# Tuning an antibody Fv against a Variovorax antitoxin

The target is an Xre/MbcA/ParS-like antitoxin protein with a toxin-binding domain, from Variovorax sp. Sphag1AA. Its site combines helices and loops, with charged residues beside hydrophobic patches.

Target sequence: MSSYLPPSHQILNAARDASGGDIARAMRWYRTEPIVALEFKTAERLVAEGRAGDVLRAMSFLEVGLGR

Starting Fv: VH: EVQLVESGGGLVQPGGSLRLSCAASGFTFSRYSMTWVRQAPGKGLEWIGYIDAIDGGTYYASWAKSRSTISRDTSKNTVYLQMGSLRAEDMAVYYCARVNVFSGLSMDAWGQGTTVTVSS VL: AIRMTQSPSSFSASTGDRVTITCQASESVDEFLSWYQQKPGKAPKLLIYYADSLESGVPSRFSGSGSGTDFTLTISSLQPEDFATYYCAQTITSDSKETVFGGGTKVEIK

Co-folded model of the target and the binder:
Amino acid sequence: MSSYLPPSHQILNAARDASGGDIARAMRWYRTEPIVALEFKTAERLVAEGRAGDVLRAMSFLEVGLGR
Amino acid sequence: EVQLVESGGGLVQPGGSLRLSCAASGFTFSRYSMTWVRQAPGKGLEWIGYIDAIDGGTYYASWAKSRSTISRDTSKNTVYLQMGSLRAEDMAVYYCARVNVFSGLSMDAWGQGTTVTVSS
Amino acid sequence: AIRMTQSPSSFSASTGDRVTITCQASESVDEFLSWYQQKPGKAPKLLIYYADSLESGVPSRFSGSGSGTDFTLTISSLQPEDFATYYCAQTITSDSKETVFGGGTKVEIK
């Protein structure tokens, strides 16, 4: 059942974790931060375009490096 | 402790090249984009270029584009700047900085800089 | 490329003063502006990101405001360690594809 979370929730959870648990910072990032590798589009815009998978892959790549 | 340590500065001849390294420690290197910034004596900060954490894409200031290459080796936690066709105006302290992709692409940690002197 | 104009270029102030530094972009940068402090012989240090968000570990006497083209860094009560040069920077965007620093504002002891 964990896989049924809406893509926007999965993205916001990852952003909150990357922001040290700061949900307000994660929300601001989600709505306003252009993602350079994804055509400078915001996560919110990409989700609206049906490209949440691209956002999740980009965030997974960043978090994969945490384990070194 | 987050650390960025630049190296490779020194005296270079006009028309020569520089090859700078920035060794990172104390954080997960792959999670951050990296940038190079320089500062000529008595002058302000001048952005050189950027390498993206996700896809390794590079972007450069228009003045730097034709003669600069930024690259990285994630296995060594190191980012590099190579610049050719050096002139007197390239004399500067060269800084690397990490870029937080979750905070407005701000440069949230900086190295101490390495000095490049161009002989006259 | 976007031009970033800081003013004033320098000024003298006393400990305890309220200090205001402005940064103006030649076109809108939305909220993608950061502020940095640099002391002589040292690397810059991030103070403010997203125009108004305080970086962790930065004293609360520092604050940022603005969006679009006009931005302000305020130091509510200047301390001895705040005499430094301050830079704004517009971050890389789809339009400019560059980061651009302002020219700097030097805050000197009166």
């Amino acid at each position: 059942m964990s896989s049924y979370l809406p893509p926007s929730h999965q993205i916001l959870n990852a952003a909150r974790d990357a922001s040290g648990g700061d949900i307000a910072r994660a929300m601001r990032w989600y709505r306003t931060e252009p993602i350079v590798a994804l055509e400078f589009k915001t996560a919110e815009r990409l989700v609206a375009e049906g490209r949440a998978g691209d956002v999740l892959r980009a965030m997974s790549f960043l978090e994969v490096g945490l384990g070194r | 402790e987050v650390q960025l340590v630049e190296s490779g500065g020194g005296l270079v001849q006009p028309g020569g090249s520089l090859r700078l390294s920035c060794a990172a420690s104390g954080f997960t290197f792959s999670r951050y984009s990296m940038t190079w910034v320089r500062q000529a004596p008595g002058k302000g900060l001048e952005w050189i270029g950027y390498i993206d954490a996700i896809d390794g894409g590079t972007y450069y200031a228009s003045w730097a584009k034709s003669r600069s290459t930024i690259s990285r080796d994630t296995s060594k936690n190191t980012v590099y700047l190579q610049m050719g066709s050096l002139r007197a105006e390239d004399m500067a302290v060269y800084y690397c900085a990490r870029v937080n992709v979750f905070s407005g692409l701000s440069m949230d940690a900086w190295g101490q800089g390495t000095t490049v002197t161009v002989s006259s | 490329a976007i031009r970033m104009t800081q003013s004033p270029s320098s000024f003298s102030a006393s400990t305890g003063d309220r200090v205001t530094i402005t940064c103006q972009a030649s076109e809108s940068v939305d909220e993608f502006l950061s502020w940095y402090q640099q002391k002589p012989g040292k690397a810059p240090k991030l103070l403010i990101y997203y125009a108004d968000s305080l970086e962790s570990g930065v004293p609360s006497r520092f604050s940022g405001s603005g969006s679009g083209t006009d931005f302000t860094l305020t130091i509510s009560s200047l301390q001895p360690e705040d005499f430094a040069t301050y830079y704004c920077a517009q971050t890389i965007t789809s339009d400019s594809k560059e980061t651009v620093f302002g020219g700097g504002t030097k805050v000197e002891i009166k």

All structures here are predictions, and every effect on binding is computed from them, not measured. Numbering is sequential along each chain, with no antibody scheme. Binder residues are marked VH or VL, and the rest are the target's.

At the start, VH CDR-H3 puts VH F102 against W29 and makes backbone hydrogen bonds with R25, W29 and E33. VH CDR-H2 covers V36 and A37, while VL pairs acidic residues with R28 and lays CDR-L3 against F40.

## 1. VH I54P, VH F102I, VL F32L and VL S94T

With these four changes in place, the binder is predicted to bind worse than the starting design. The pose shifts. VH P54 trades A58 and L62 for F61, VH I102 keeps W29 but leaves A18, M59 and L62, VL L32 retains only T32, and VL T94 merely grazes F40. No single change can be blamed.

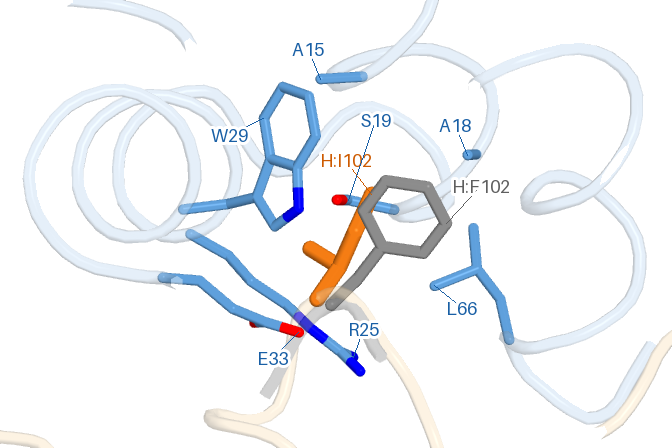
VH F102I near A15, R25, W29 and E33, with the old side chain gray, the new one orange and target residues blue. These views use one predicted model apiece and draw its polar contacts as dashes; the text goes by what most predictions agree on, which may be fewer bonds.

## 2. VH F102D, VL Y49T, VL I92N and VL S94T

Versus the best design so far, this set is predicted to bind far worse. No reliable pose emerges, so contacts cannot be compared. Placing aspartate among W29, M59 and L62 is a plausible cost, though it is not isolated.

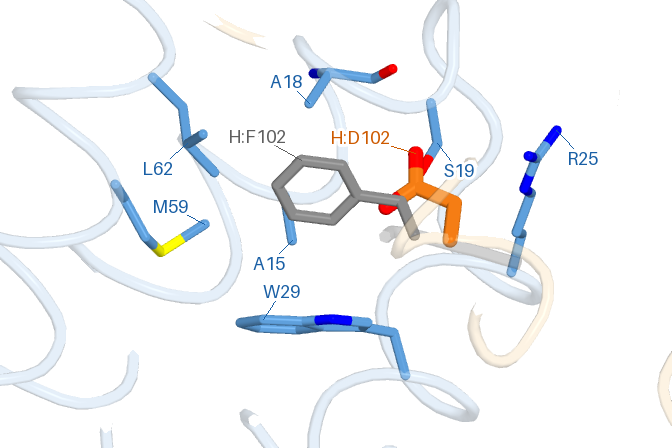
VH F102D, overlaid on the earlier design's pose, near W29, M59 and L62.

## 3. VL S94K

The VL S94K variant is a keeper, with better predicted binding. Serine and lysine both rest against F40. The longer side chain may cover that ring better, but the contacts show no clear cause.

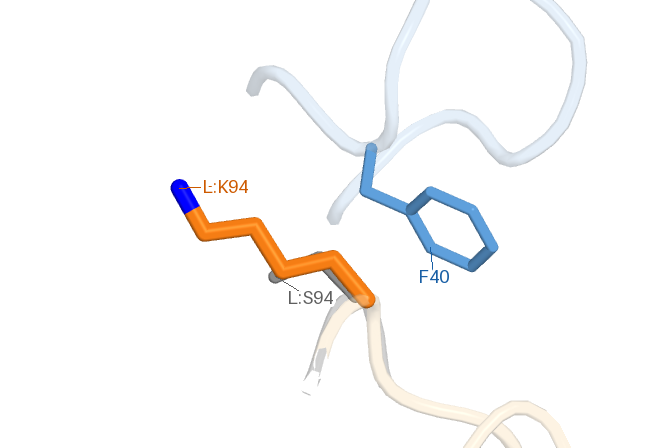
VL S94K beside target F40.

## 4. VH I54F

Given VH I54F, the variant is expected to fall short of the best design so far. The ring keeps A37, A58 and L62 and adds I35 and F61, but hydrogen bonds from VH R31, VH V101 and VH L105 disappear. Its bulk may displace the neighbouring loops.

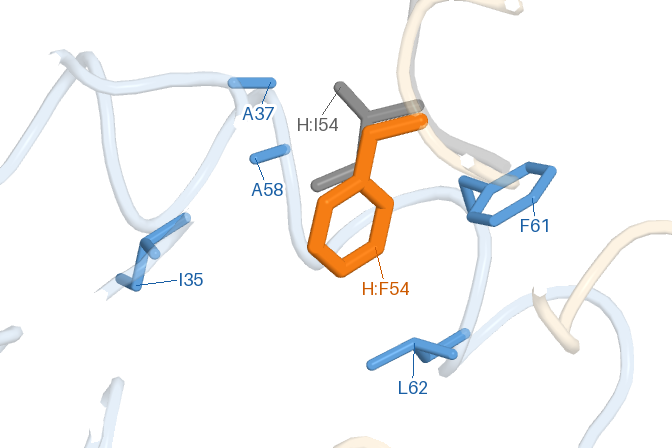
VH I54F among I35, A37, A58, F61 and L62.

## 5. VH F102L

As long as VH F102L is the only change, the binder is predicted to underperform the best design so far. Leucine keeps A18 and W29 but exchanges M59 and L62 for S19 and L66. VH V101 also loses its backbone bond to W29, so leucine may seat the loop less well in this background.

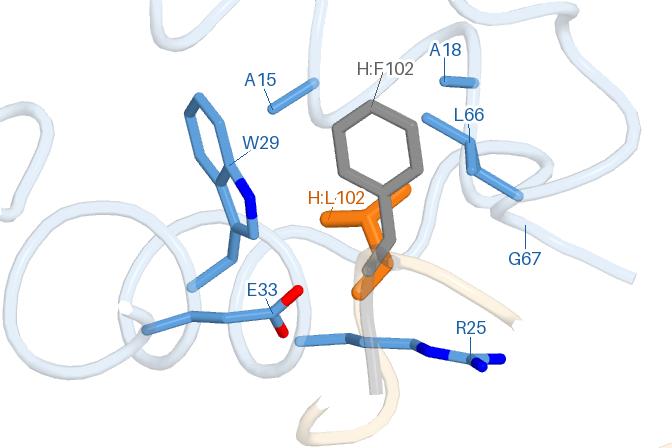
VH F102L near A18, W29 and L66.

## 6. VH V101T

With VH V101T in place, modelled binding is worse. Valine's backbone bonded to W29, whereas the more polar threonine only skims W29, E33 and L62. VH R31 also leaves A18, suggesting a rearrangement beyond the side chain.

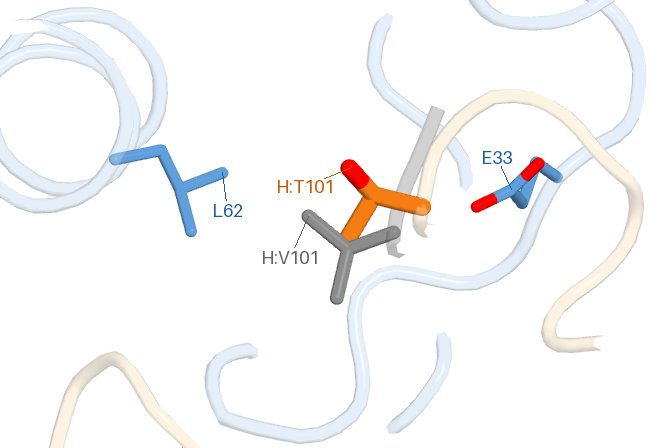
VH V101T near E33 and L62.

## 7. VL F32L

Versus the best design so far, VL F32L is predicted to bind better, and it is carried forward. This CDR-L1 residue keeps T32 and gives up P34. Meanwhile VH I54 reaches F61, and VH F102 gains A15 and a backbone bond to E33. The smaller side chain may let VH settle differently, outweighing its lost hydrogen bonds to A18 and W29.

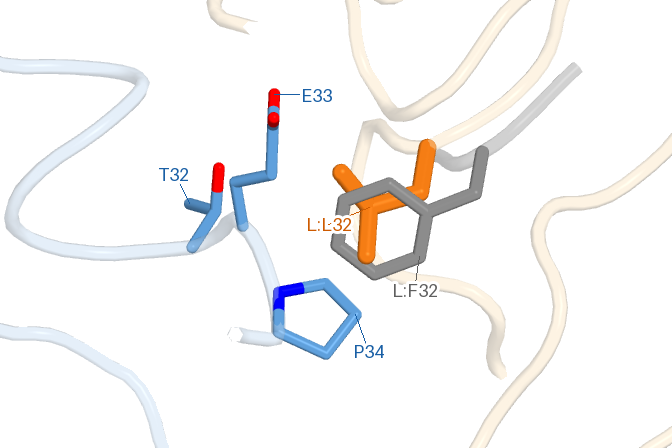
VL F32L beside T32, E33 and P34.

## 8. VH V101T, with VL L32 present

The VH V101T variant now brings no clear gain or loss in predicted binding, so valine stays. Both residues only brush the target. The W29 bond that threonine cost earlier is already gone, which may explain the different outcome.

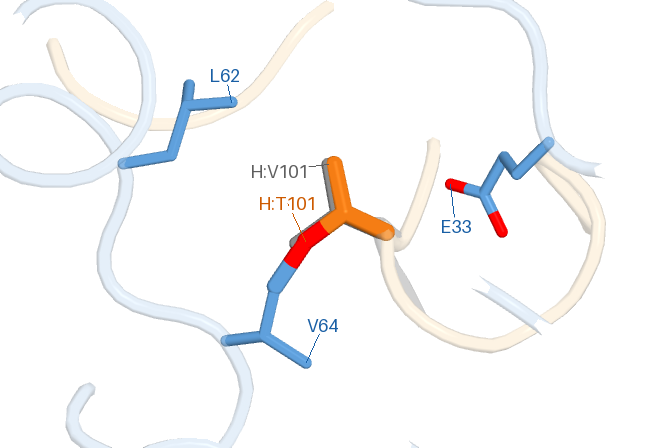
VH V101T near E33, L62 and V64.

## 9. VH Y59A

Given VH Y59A, binding is expected to be weaker than in the best design so far. This CDR-H2 tyrosine lies against V36 and F40, while alanine makes no lasting contact, probably leaving that hydrophobic surface less covered.

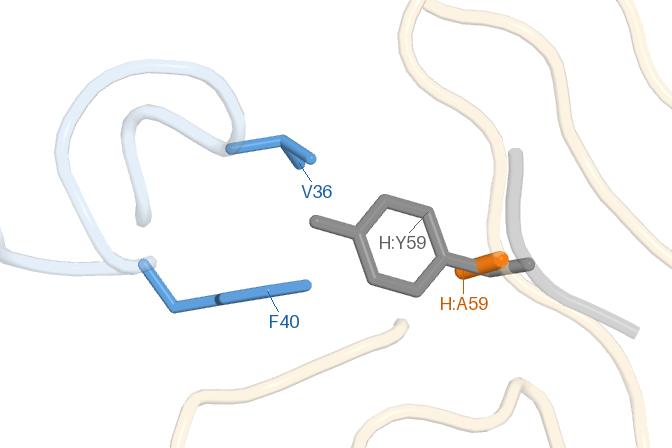
VH Y59A beside V36 and F40.

## 10. VH G104N

As long as VH G104N is included, the binder is predicted to trail the best design so far by a wide margin. Its own backbone bond to E33 survives, but those from VH F102 and VH S103 go. The loop probably needs glycine's small size or flexibility to wrap around the glutamate.

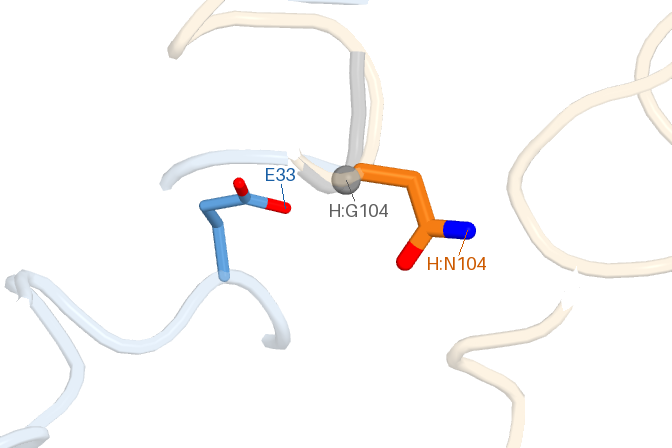
VH G104N beside target E33.

## 11. VH A53Q, VH V101N, VL I92M and VL K94Q

With these four changes in place, predicted binding is about the same, and none is kept. VH Q53 stays marginal, and both VL positions still meet F40. VH N101 gains L62 and a backbone bond to R25, but VH I54 loses L62 and VH F102 its E33 bond. Gains and losses may cancel.

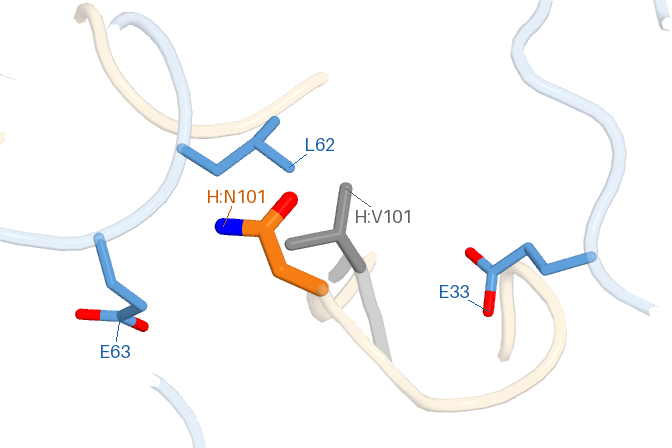
VH V101N near E33, L62 and E63.

## 12. VH F102K

Versus the best design so far, VH F102K is predicted to bind far worse. Lysine keeps the backbone bond to R25 and touches V64, but abandons A15, A18, W29 and the E33 bond. A charge seems poorly suited to this largely nonpolar patch.

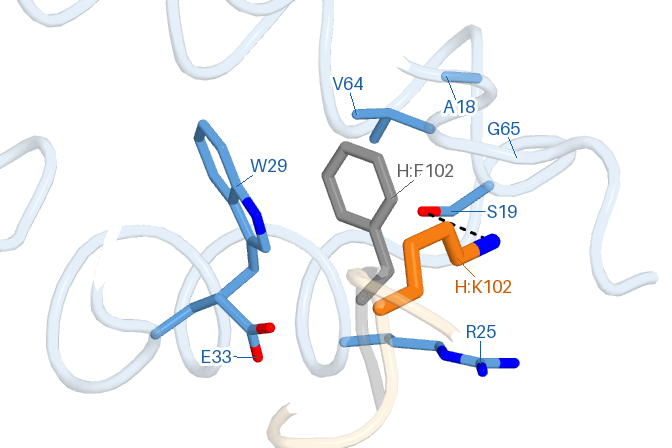
VH F102K near A18, R25, W29 and V64.

## 13. VH G104R

The VH G104R variant is one to drop, with far worse predicted binding. As with asparagine, its backbone still bonds to E33 while VH F102 and VH S103 let go. The same damage from such different side chains points to the loss of glycine itself.

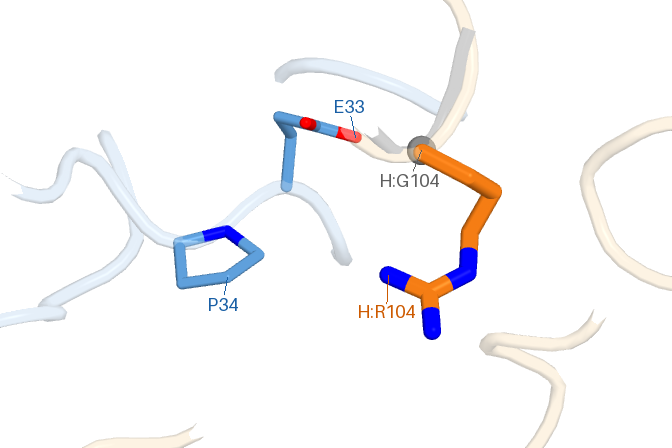
VH G104R beside E33 and P34.

## 14. VH Y32F, VH V101L, VH F102L and VL K94S

Given these four changes, the variant is expected to surpass the best design so far, and all are carried forward. In CDR-H1, VH F32 extends from V64 to E63 and G65. VH L101 lies against L62, E63 and V64, where valine hardly reached the target. VH L102 keeps A15, W29 and its backbone bonds, swapping A18 for S19, R25 and V64. VL 94 returns to serine, still on F40.

VH F102L alone was unfavourable earlier, so context evidently matters. Better coverage of L62 through G65 may explain the gain, but no single change can take the credit.

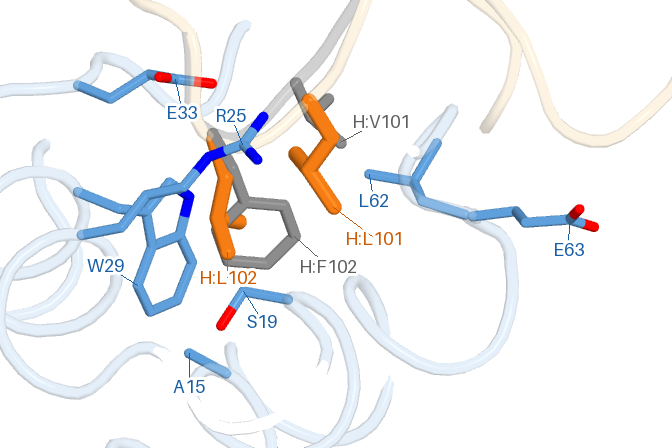
VH F102L and VH V101L near A15, W29, L62 and E63.

## 15. VL Y50R

As long as VL Y50R is included, the binder is predicted to fall far behind the best design so far. This CDR-L2 tyrosine hydrogen-bonded with R28, W29 and E33. Arginine forms a salt bridge with E33 but loses the other bonds and sits close to R28, where repulsion probably adds to the cost.

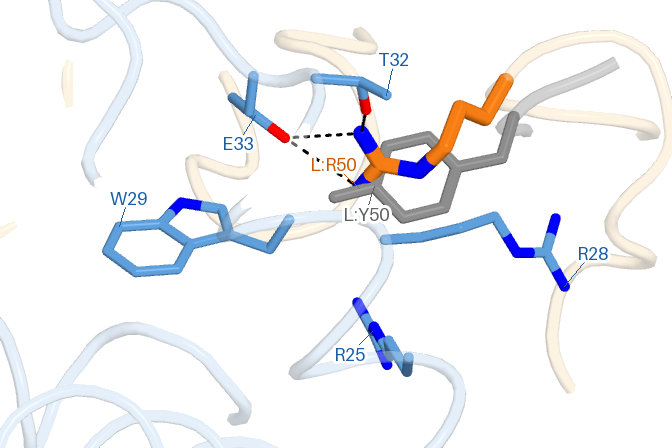
VL Y50R among R28, W29 and E33.

## 16. VH L105N

With VH L105N in place, computed binding is far worse. Leucine's packing against E33 gives way to a backbone hydrogen bond, and VH R31 and VH F32 lose their packing on E63. The nonpolar bulk may help hold CDR-H3 in shape.

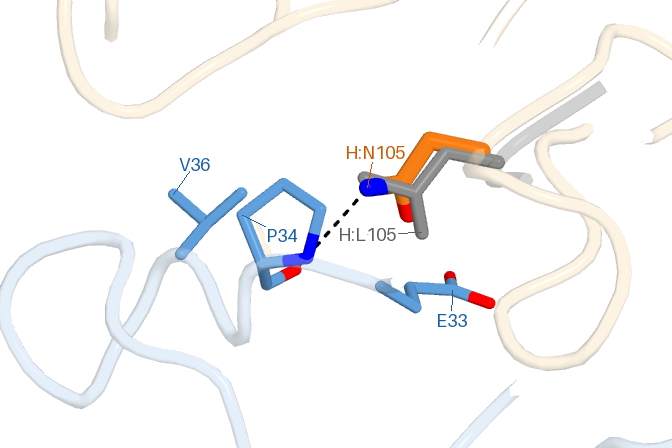
VH L105N near E33, P34 and V36.

## 17. VH R98H

Versus the best design so far, VH R98H is predicted to bind far worse. Arginine only grazes G65 and histidine makes no stable contact, so direct contacts explain little. CDR-H1 loses packing on L62 and E63, suggesting that this residue at the base of CDR-H3 supports nearby loops.

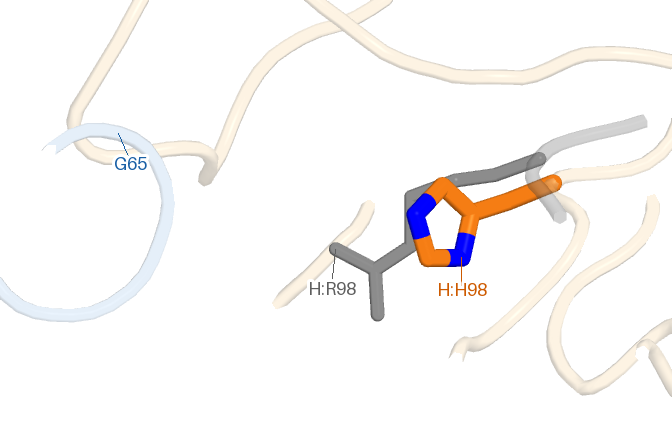
VH R98H near target G65.

## The best design and what this target wants

Variant 14 is the best overall, with a confidently modelled interface and far better predicted binding than the start. Its net changes are VH Y32F, VH V101L, VH F102L and VL F32L.

Final Fv: VH: EVQLVESGGGLVQPGGSLRLSCAASGFTFSRFSMTWVRQAPGKGLEWIGYIDAIDGGTYYASWAKSRSTISRDTSKNTVYLQMGSLRAEDMAVYYCARVNLLSGLSMDAWGQGTTVTVSS VL: AIRMTQSPSSFSASTGDRVTITCQASESVDELLSWYQQKPGKAPKLLIYYADSLESGVPSRFSGSGSGTDFTLTISSLQPEDFATYYCAQTITSDSKETVFGGGTKVEIK

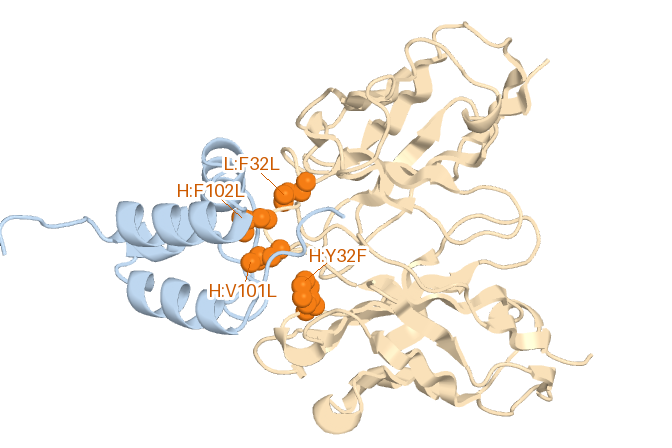
The final complex, with the target pale blue, the binder pale orange and side chains that differ from the start as orange spheres.

The predictions favor a CDR-H3 whose backbone grips E33, with a hydrophobic residue at VH 102 against W29, glycine at VH 104, leucine at VH 105 and arginine at VH 98. Leucine at VH 102 is favored in the combination that includes VH L101 and VH F32, which cover L62 through G65.

Around that core, they favor isoleucine over phenylalanine at VH 54, tyrosine at VH 59 over V36 and F40, and leucine at VL 32 beside T32. R28 is met by VL Y50 and the acidic VL E31 and VL D52, though those acids were never varied. VL 92 and VL 94 appear more tolerant.

The changes to avoid are a charge at VH 102, a side chain at VH 104, a positive residue beside R28, and trading nonpolar bulk at VH 59 or VH 105 for something small or polar.